# Mutating a minibinder against an ImmA/IrrE metallo-endopeptidase

The target is an ImmA/IrrE family metallo-endopeptidase from Thermomicrobia.

Target sequence: MGGLPSIAGTALAEFIRRHRAHDTVPVPVIDIAEREGWEIEFRSDLGKIRGISGVYRGVKLMWINALLPLEEQRAVVAHELGHWLNGDQRVIELCQHGSFAYLWDRKLERQATLTGACLLVPSWAIREYQTIEAIAAACAVPPWLVKMRLGLV

Starting minibinder: QKSFSEREGQRANFTRLMRSVREAAQAQAQNGGDISAEVIRKFLKAFPPPDFSKDPEVVFFHVYIDD

Co-folded model of the target and the binder:
Amino acid sequence: MGGLPSIAGTALAEFIRRHRAHDTVPVPVIDIAEREGWEIEFRSDLGKIRGISGVYRGVKLMWINALLPLEEQRAVVAHELGHWLNGDQRVIELCQHGSFAYLWDRKLERQATLTGACLLVPSWAIREYQTIEAIAAACAVPPWLVKMRLGLV
Amino acid sequence: QKSFSEREGQRANFTRLMRSVREAAQAQAQNGGDISAEVIRKFLKAFPPPDFSKDPEVVFFHVYIDD
């Protein structure tokens, strides 16, 4: 797998195993996030923002854009989990006196989306279904996420 | 184990901070999608981070904007 760092791939593999996330599709990503302690709110006041997540003193909040279709909302939850699985908070923890995360970083965003795509689209589902559209339907994700998963974009 | 009142206060503070992050991100999105150092400076001046010296948990925000 040429697109994921070995550390992030290990964390993702343990996460998938812990939650039995790849036993079936669609992956129950909202339930999994809630089992990890995320309090998820679907909000209509986010405009062009697809999602926001953060951790403060043991409170884990995730705000997801309520105006998105469900498959897009699922992709957003997986994207946010991808940040946390990729260790993005570890980089920020090393700079403790700068106590805010950066609001946006294109490289970190792409990597988070790729981690989320690997979570939502198991390798066996790619083998089971013949087209991007069939994979997307089976996994309940947008076709663009399947393209990411397959390395086509 | 945190008290009910303490947990509610922390959630309220976090909700206010999340709302501020939303507002900063929406302003940045109107300016073409990239977050500039100037936007970050204005945000941190208007919404200084809480004192985390008494709390070992780090506060992170990740904002996902459609490009």
């Amino acid at each position: 797998m040429g697109g994921l760092p070995s550390i992030a791939g290990t964390a993702l593999a343990e996460f998938i195993r812990r939650h039995r996330a790849h036993d079936t599709v669609p992956v129950p990503v909202i339930d999994i996030a809630e089992r990890e302690g995320w309090e998820i709110e679907f909000r209509s006041d986010l405009g062009k923002i697809r999602g926001i997540s953060g951790v403060y003193r043991g409170v884990k909040l995730m705000w997801i854009n309520a105006l998105l279709p469900l498959e897009e909302q699922r992709a957003v939850v997986a994207h946010e989990l991808g940040h946390w699985l990729n260790g993005d908070q570890r980089v920020i923890e090393l700079c403790q006196h700068g106590s805010f995360a950066y609001l946006w970083d294109r490289k970190l965003e792409r990597q988070a989306t790729l981690t989320g795509a690997c979570l939502l689209v198991p390798s066996w589902a790619i083998r089971e279904y013949q087209t991007i559209e069939a994979i997307a339907a089976a996994c309940a994700v947008p076709p663009w996420l399947v393209k990411m998963r397959l390395g086509l974009v | 184990q945190k008290s009910f009142s303490e947990r509610e206060g922390q959630r309220a503070n976090f909700t206010r901070l999340m709302r501020s992050v939303r507002e900063a991100a929406q302003a940045q999105a109107q300016n073409g999608g990239d977050i500039s150092a100037e936007v970050i400076r204005k945000f941190l001046k208007a919404f200084p981070p809480p004192d985390f010296s008494k709390d070992p948990e780090v506060v992170f925000f990740h904002v996902y904007i459609d490009d």

Every structure and outcome here is a computed prediction, with no affinity measurement behind it.

1. V58→S/H62→Q, in a binder loop and the strand that follows, leaves the ranking about the same. The starting design has no reliable docked position to compare with. In the variant, Q62 pairs its backbone with target S53, hydrogen-bonds to H83 and rests against H83 and W84, while S58 grazes target V55. These contacts bring no predicted gain, and the starting design remains the baseline.

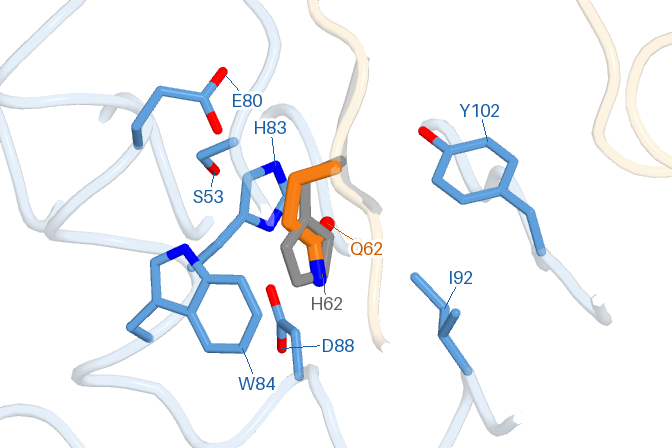
H62→Q near target S53, H83 and W84, with the old side chain gray, the new one orange and target residues blue. Only one of the repeated predictions is pictured each time, with dashes for its possible hydrogen bonds; the text goes by what most predictions agree on, which may be fewer bonds.

2. N13→D/I35→N, in the binder's first helix and the loop after it, also makes little predicted difference. D13 only brushes target Y56, and N35 lies against target W104. Neither mutation is kept.

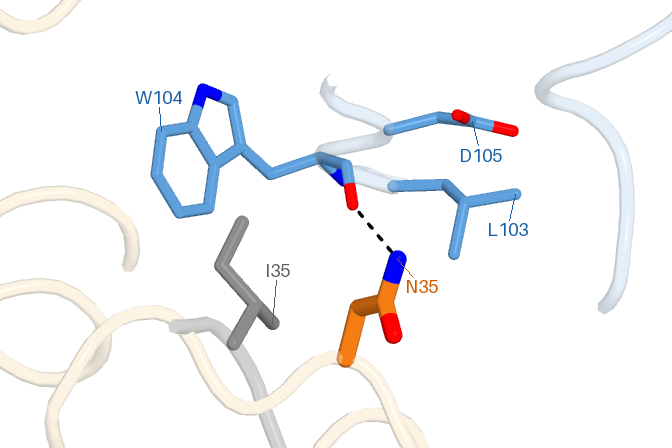
I35→N beside target L103, W104 and D105.

3. F61→L/H62→N/V63→I rewrites the middle of the binder's strand and ranks level with the baseline. Binder L61 contacts target I92, N62 pairs with the backbone of target S53 and touches H83, and I63 sits against target I49, I52 and Y102. Backbone pairing can accommodate many side chains, which may be why both Q62 and N62 manage it. The baseline stands.

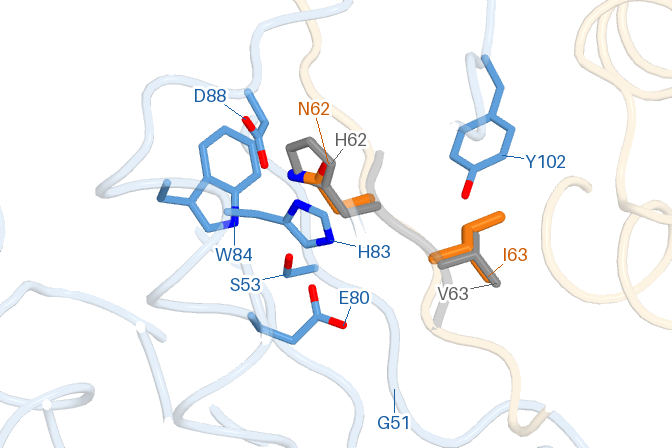
H62→N and V63→I among target G51, S53, H83 and Y102.

4. K2→L/F14→E/A24→H, at the binder's N-terminus and in its first helix, ranks lower. Neither design docks convincingly, so contacts cannot explain the drop, and the mutations are discarded.

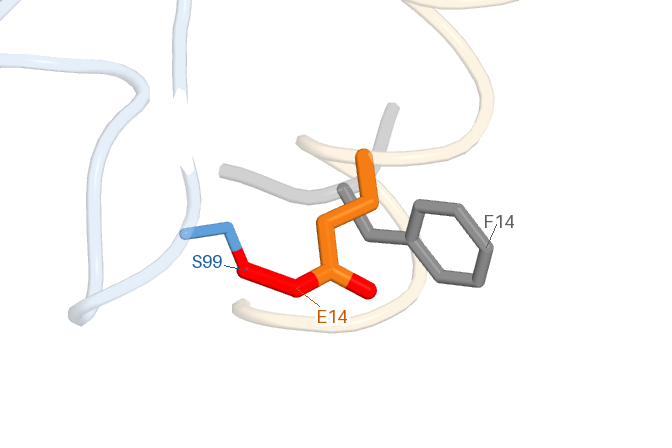
F14→E with target S99, the previous binder superimposed on the new pose.

5. K2→D/Y64→F/D67→F, which alters the strand and both ends of the binder, is neither favored nor disfavored by the calculation. The binder's placement is still uncertain, and the starting sequence stays.

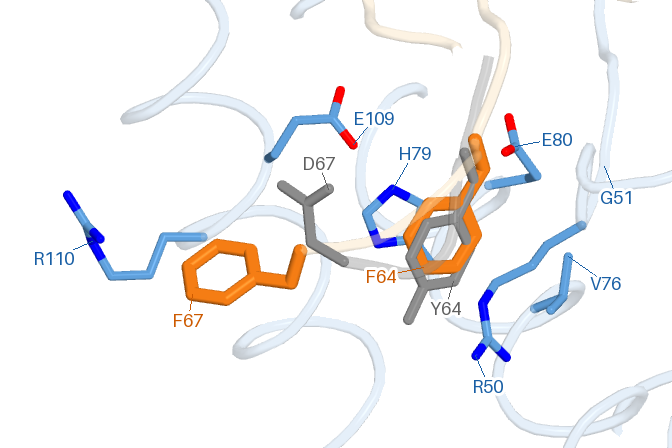
Y64→F and D67→F, shown with target R50, G51, V76 and H79.

6. R41→Y/F61→V/Y64→F, in the second helix and the strand, ranks higher and becomes the baseline. The binder now has a credible pose. F64 pairs its backbone with target R50 and G51 and packs against V76 and H79, a setting that plausibly suits a nonpolar ring. V61, whose branched side chain is well suited to strands, lightly touches the target strands at I52–G54 and A101–L103. Y41 makes no consistent contact. Y64→F brought no gain with its partners in variant 5, so it may depend on the other mutations here, but none can be credited individually.

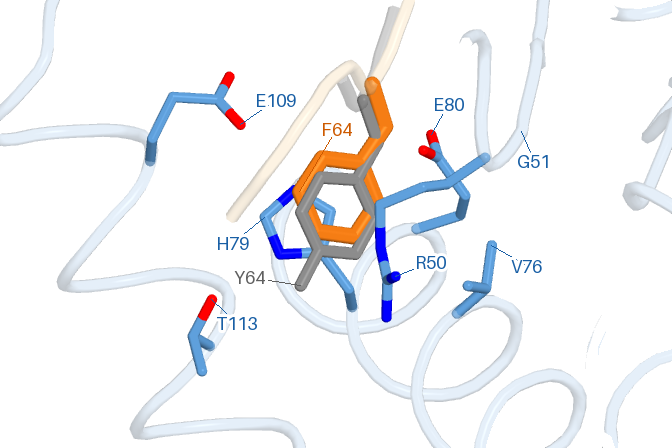
Y64→F among target R50, G51, V76 and H79.

7. I40→V/H62→L, again in the second helix and the strand, is predicted to be damaging. Baseline H62 pairs with the backbone of target S53 and hydrogen-bonds to E80, H83 and E109. Leucine's side chain cannot form such bonds, and the variant loses its defined pose. That is a likely cause, although I40, which has no consistent target contact, could matter to the binder's fold. Both original residues stay.

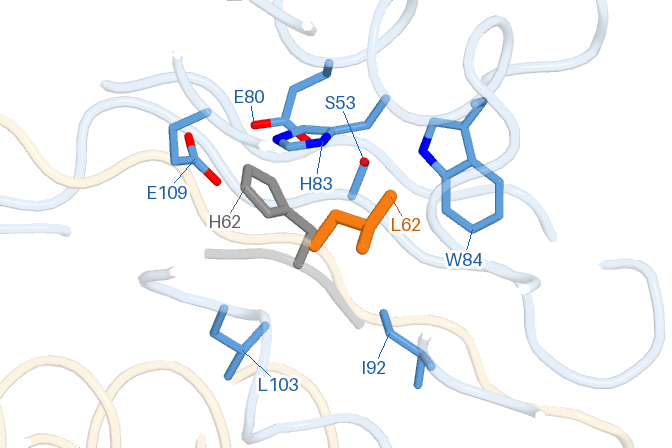
H62→L facing target S53, E80, H83 and E109.

8. Q26→M, in the first helix, is predicted to be tolerated. The glutamine's hydrogen bond to the backbone of target D45 gives way to methionine packing on target I49, which binder R22 now touches too. The exchange of polar for nonpolar contact appears to be even, and Q26 is retained.

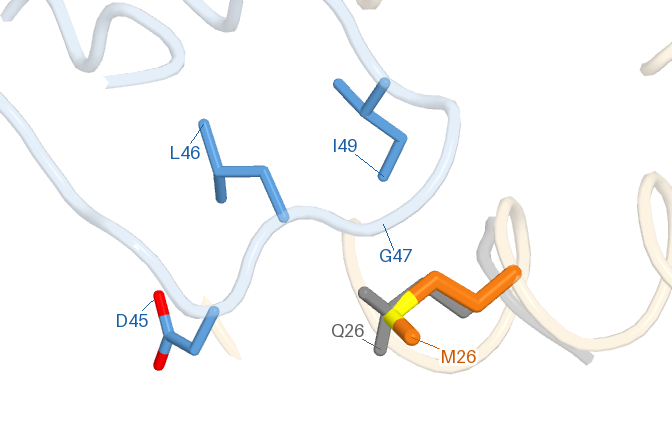
Q26→M beside target D45, L46 and I49.

9. Q10→W/F14→M/V63→H, spanning the first helix and the strand, leaves predicted affinity essentially unchanged. W10 extends the glutamine's contact with target R57 to Y56 and V59. M14 keeps the phenylalanine's contacts with target G54, Y56 and L61 but gives up V55 and V59. H63 only skims the target where valine packed on I49 and I52, and neighboring binder H62 loses its hydrogen bonds to target E80 and E109. Gains and losses may cancel, and the baseline is unchanged.

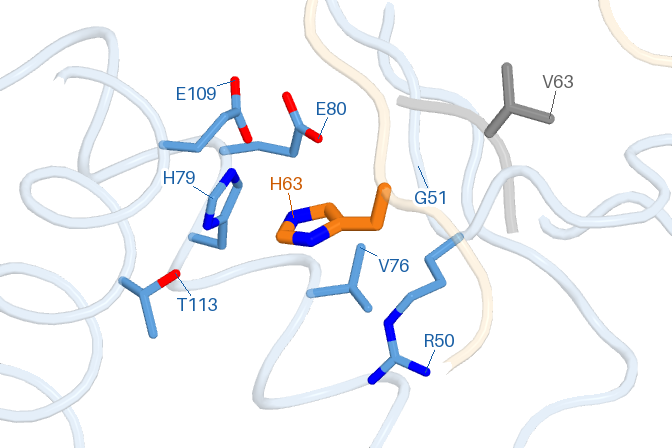
V63→H near target G51, H79, E80 and E109, the previous binder superimposed on the new pose.

10. E57→W/V59→S, where the binder's loop enters its strand, is disfavored by the calculation. In the baseline, E57 lies against target R57 and binder V59 against target Y56. The variant has no dependable pose. Removing an acid beside an arginine could be costly, as could replacing a nonpolar, strand-friendly valine with serine. Neither change is adopted.

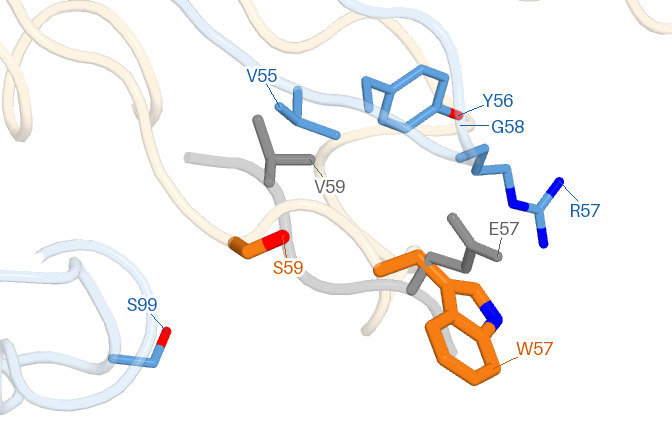
E57→W and V59→S around target Y56, R57 and S99.

11. With D55→V, in the same loop, the ranking hardly moves. Aspartate hydrogen-bonds to target Y56 and forms a salt bridge with R57, whereas valine makes no lasting contact. A salt bridge appears elsewhere, between binder D34 and target R106. Either it compensates or the original bonds contribute little. D55 stays.

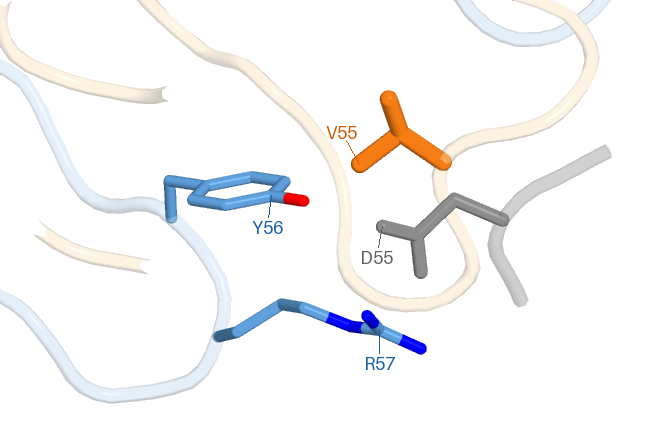
D55→V next to target Y56 and R57.

12. Predicted affinity decreases with L17→R/V58→S/I65→T, in the first helix and the loops flanking the strand. Baseline L17 packs on target F100 and I65 on target I49, while V58 grazes target V55. All three become more polar, and the binder no longer docks reliably. Lost hydrophobic packing is a reasonable reading, though the responsible position is unclear. The variant is dropped.

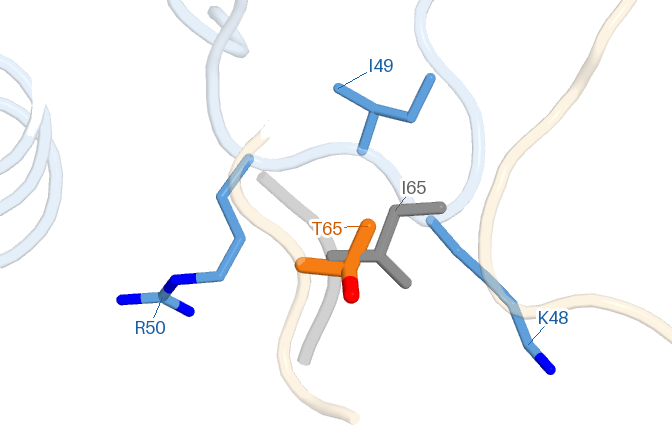
I65→T beside target K48, I49 and R50.

13. F14→V, in the first helix, is predicted to be advantageous and is carried forward. Valine keeps the phenylalanine's contacts with target G54, V55, Y56 and L61, losing only V59. Its binder neighbors gain contacts: R11 with target L61, N13 with Y56 and M18 with G54. The smaller side chain may let the helix settle closer to the target's sheet. That fits the lack of gain with the longer methionine and the drop with charged glutamate, although both came with other mutations.

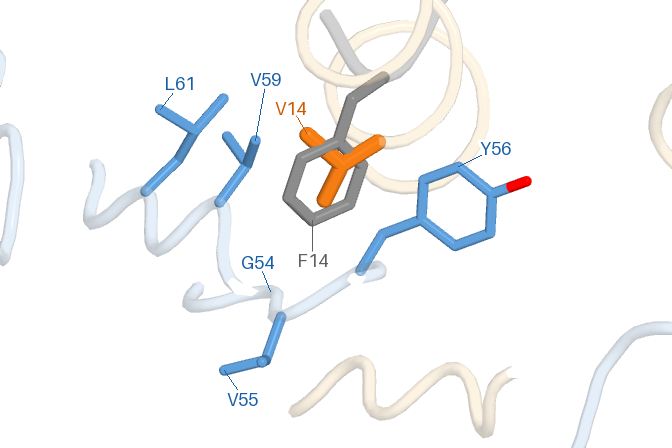
F14→V against target G54, V55, Y56, V59 and L61.

14. I40→R/I65→E, in the second helix and just past the strand, ranks far lower. Position 40 still makes no consistent contact, while E65 only brushes target K48, I49 and R50 where isoleucine packed on I49. The pose shifts, and binder F60 loses its backbone pairing with target V55, as A37 does its contact with target W104. Nearby positive charges apparently do not rescue the glutamate, though R40 might also disturb the binder's fold. Both isoleucines stay.

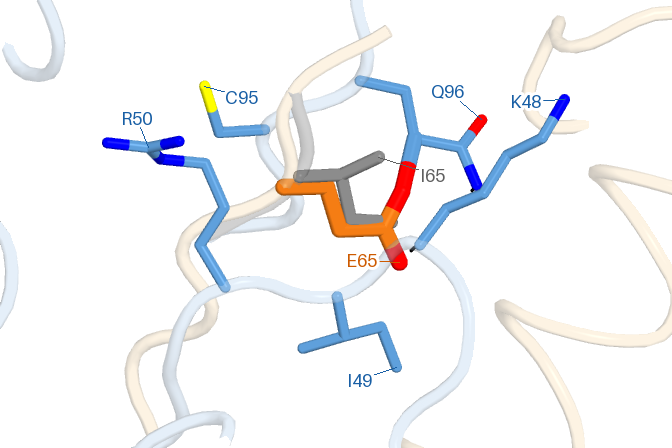
I65→E near target K48, I49 and R50.

15. A25→S, in the first helix, lowers predicted affinity. Both residues touch target I49, and binder F64 even gains contact with target G51, so the contacts do not explain the loss. A hydroxyl may be unwelcome against isoleucine, and serine supports a helix less well than alanine. A25 is kept.

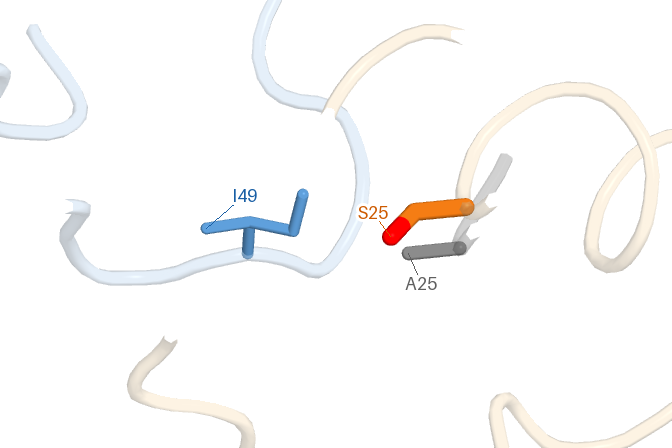
A25→S facing target I49.

16. The calculation favors T15→L/R19→D, a turn apart in the first helix, and this becomes the baseline. Threonine touched target W63, while leucine reaches both W63 and L61, a good match for a larger nonpolar side chain. D19 packs on W63, which arginine only grazed, and may also ease repulsion from target R43. Binder M18 gains contact with target M62, while R7, R11 and D55 lose some packing. The two mutations' contributions cannot be separated.

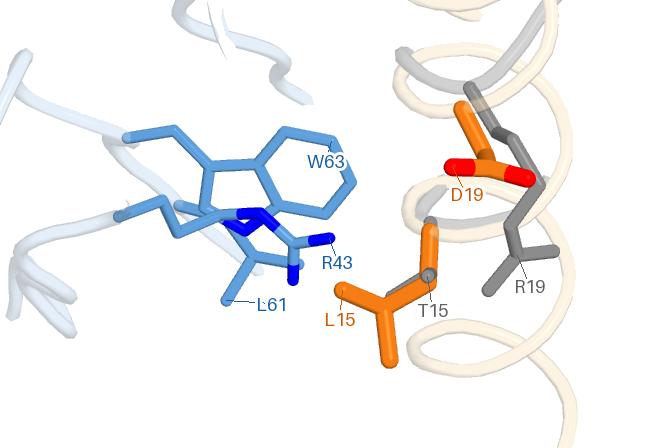
T15→L and R19→D near target R43, L61 and W63.

17. L44→I/I65→V, conservative changes in the second helix and past the strand, ranks lower. I44 still packs on target F100, but V65 retains only target I49, losing K48. Elsewhere, binder V21 leaves target I52, and V58 moves from target F100 toward I92 and E93. Every replacement of I65 has come in a lower-ranked variant, suggesting that its nonpolar bulk matters, though it never changes alone. The baseline holds.

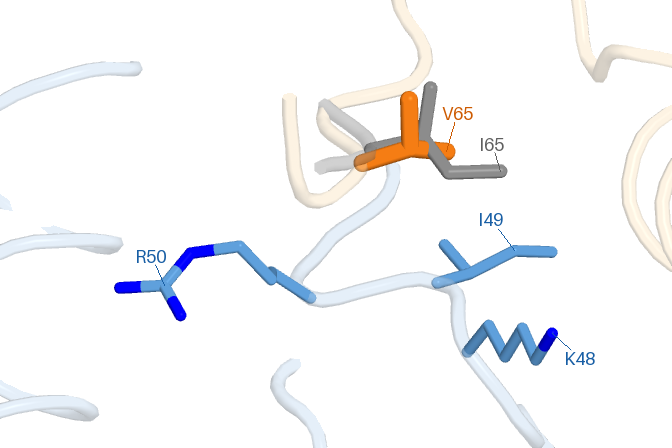
I65→V beside target K48, I49 and R50.

18. V21→I, in the first helix, is predicted to weaken binding. Valine packs on target I52, yet the larger isoleucine only skims I49 and I52. Binder L17 and V58 both lose contact with target F100, despite new contacts elsewhere with target W63, Y56 and R57. The extra carbon may nudge the helix out of its best fit, and V21 remains.

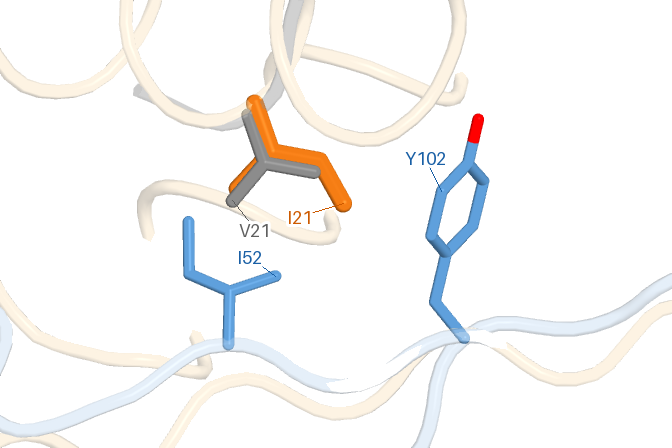
V21→I with target I52 and Y102.

19. Predicted affinity increases with Q10→A/N13→R, early in the first helix, and both are kept. Alanine retains the glutamine's contact with target Y56 but drops R57. R13 packs on Y56, which asparagine only brushed, and binder E57 gains contact with it too, while D51 loses a hydrogen bond to target S99. Arginine's long side chain suits an aromatic neighbor, and alanine favors a helix, so either could contribute.

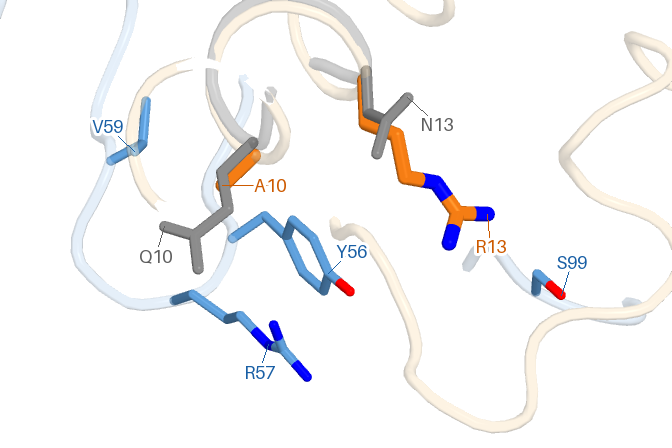
Q10→A and N13→R around target Y56 and R57.

Variant 19 is the best design overall, ranking far above the start with a confidently predicted interface. It carries Q10→A/N13→R/F14→V/T15→L/R19→D/R41→Y/F61→V/Y64→F.

Final sequence: QKSFSEREGARARVLRLMDSVREAAQAQAQNGGDISAEVIYKFLKAFPPPDFSKDPEVVFVHVFIDD

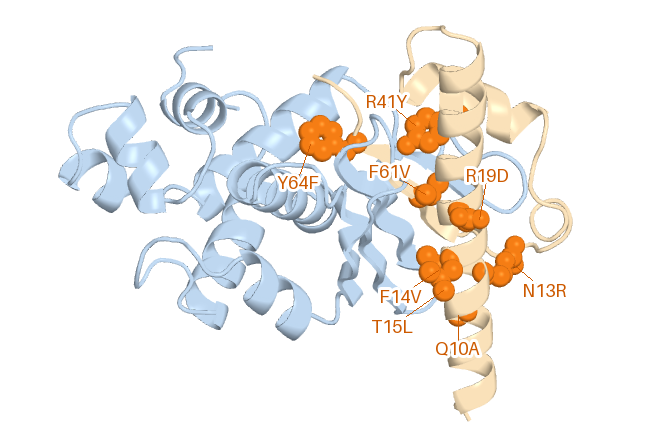
The final complex, with the target pale blue, the binder pale orange and side chains that differ from the start as orange spheres.

The predictions favor a binder that slots a strand between the target's own, with residues 59–64 pairing along R50–V55 on one side and S99–L103 on the other. The best design has valines at 59, 61 and 63, histidine at 62 to hydrogen-bond with target E80, H83 and E109, and phenylalanine at 64 against target V76 and H79. Just beyond, isoleucine at 65 covers target K48 and I49.

On the first helix, the predictions favor nonpolar side chains of the right size. Single mutations support valine at 14 against target Y56 and L61, valine at 21 against I52 and alanine at 25 against I49. With less direct evidence, binder L15 and M18 cover target L61 and W63, L17 meets F100, and A10 and R13 flank Y56. Salt bridges complete the modelled interface, linking binder R11, R22 and E57 to target E39, D45 and R57, respectively. Positions 26 and 55 each tolerate a nonpolar swap.

The changes to avoid are extra bulk at 14 or 21 and a hydroxyl at 25. Judging from combined mutations, the predictions also caution against leucine at 62, smaller or polar residues at 65, polar replacements at 17 or 59, and changes to E57 or I40.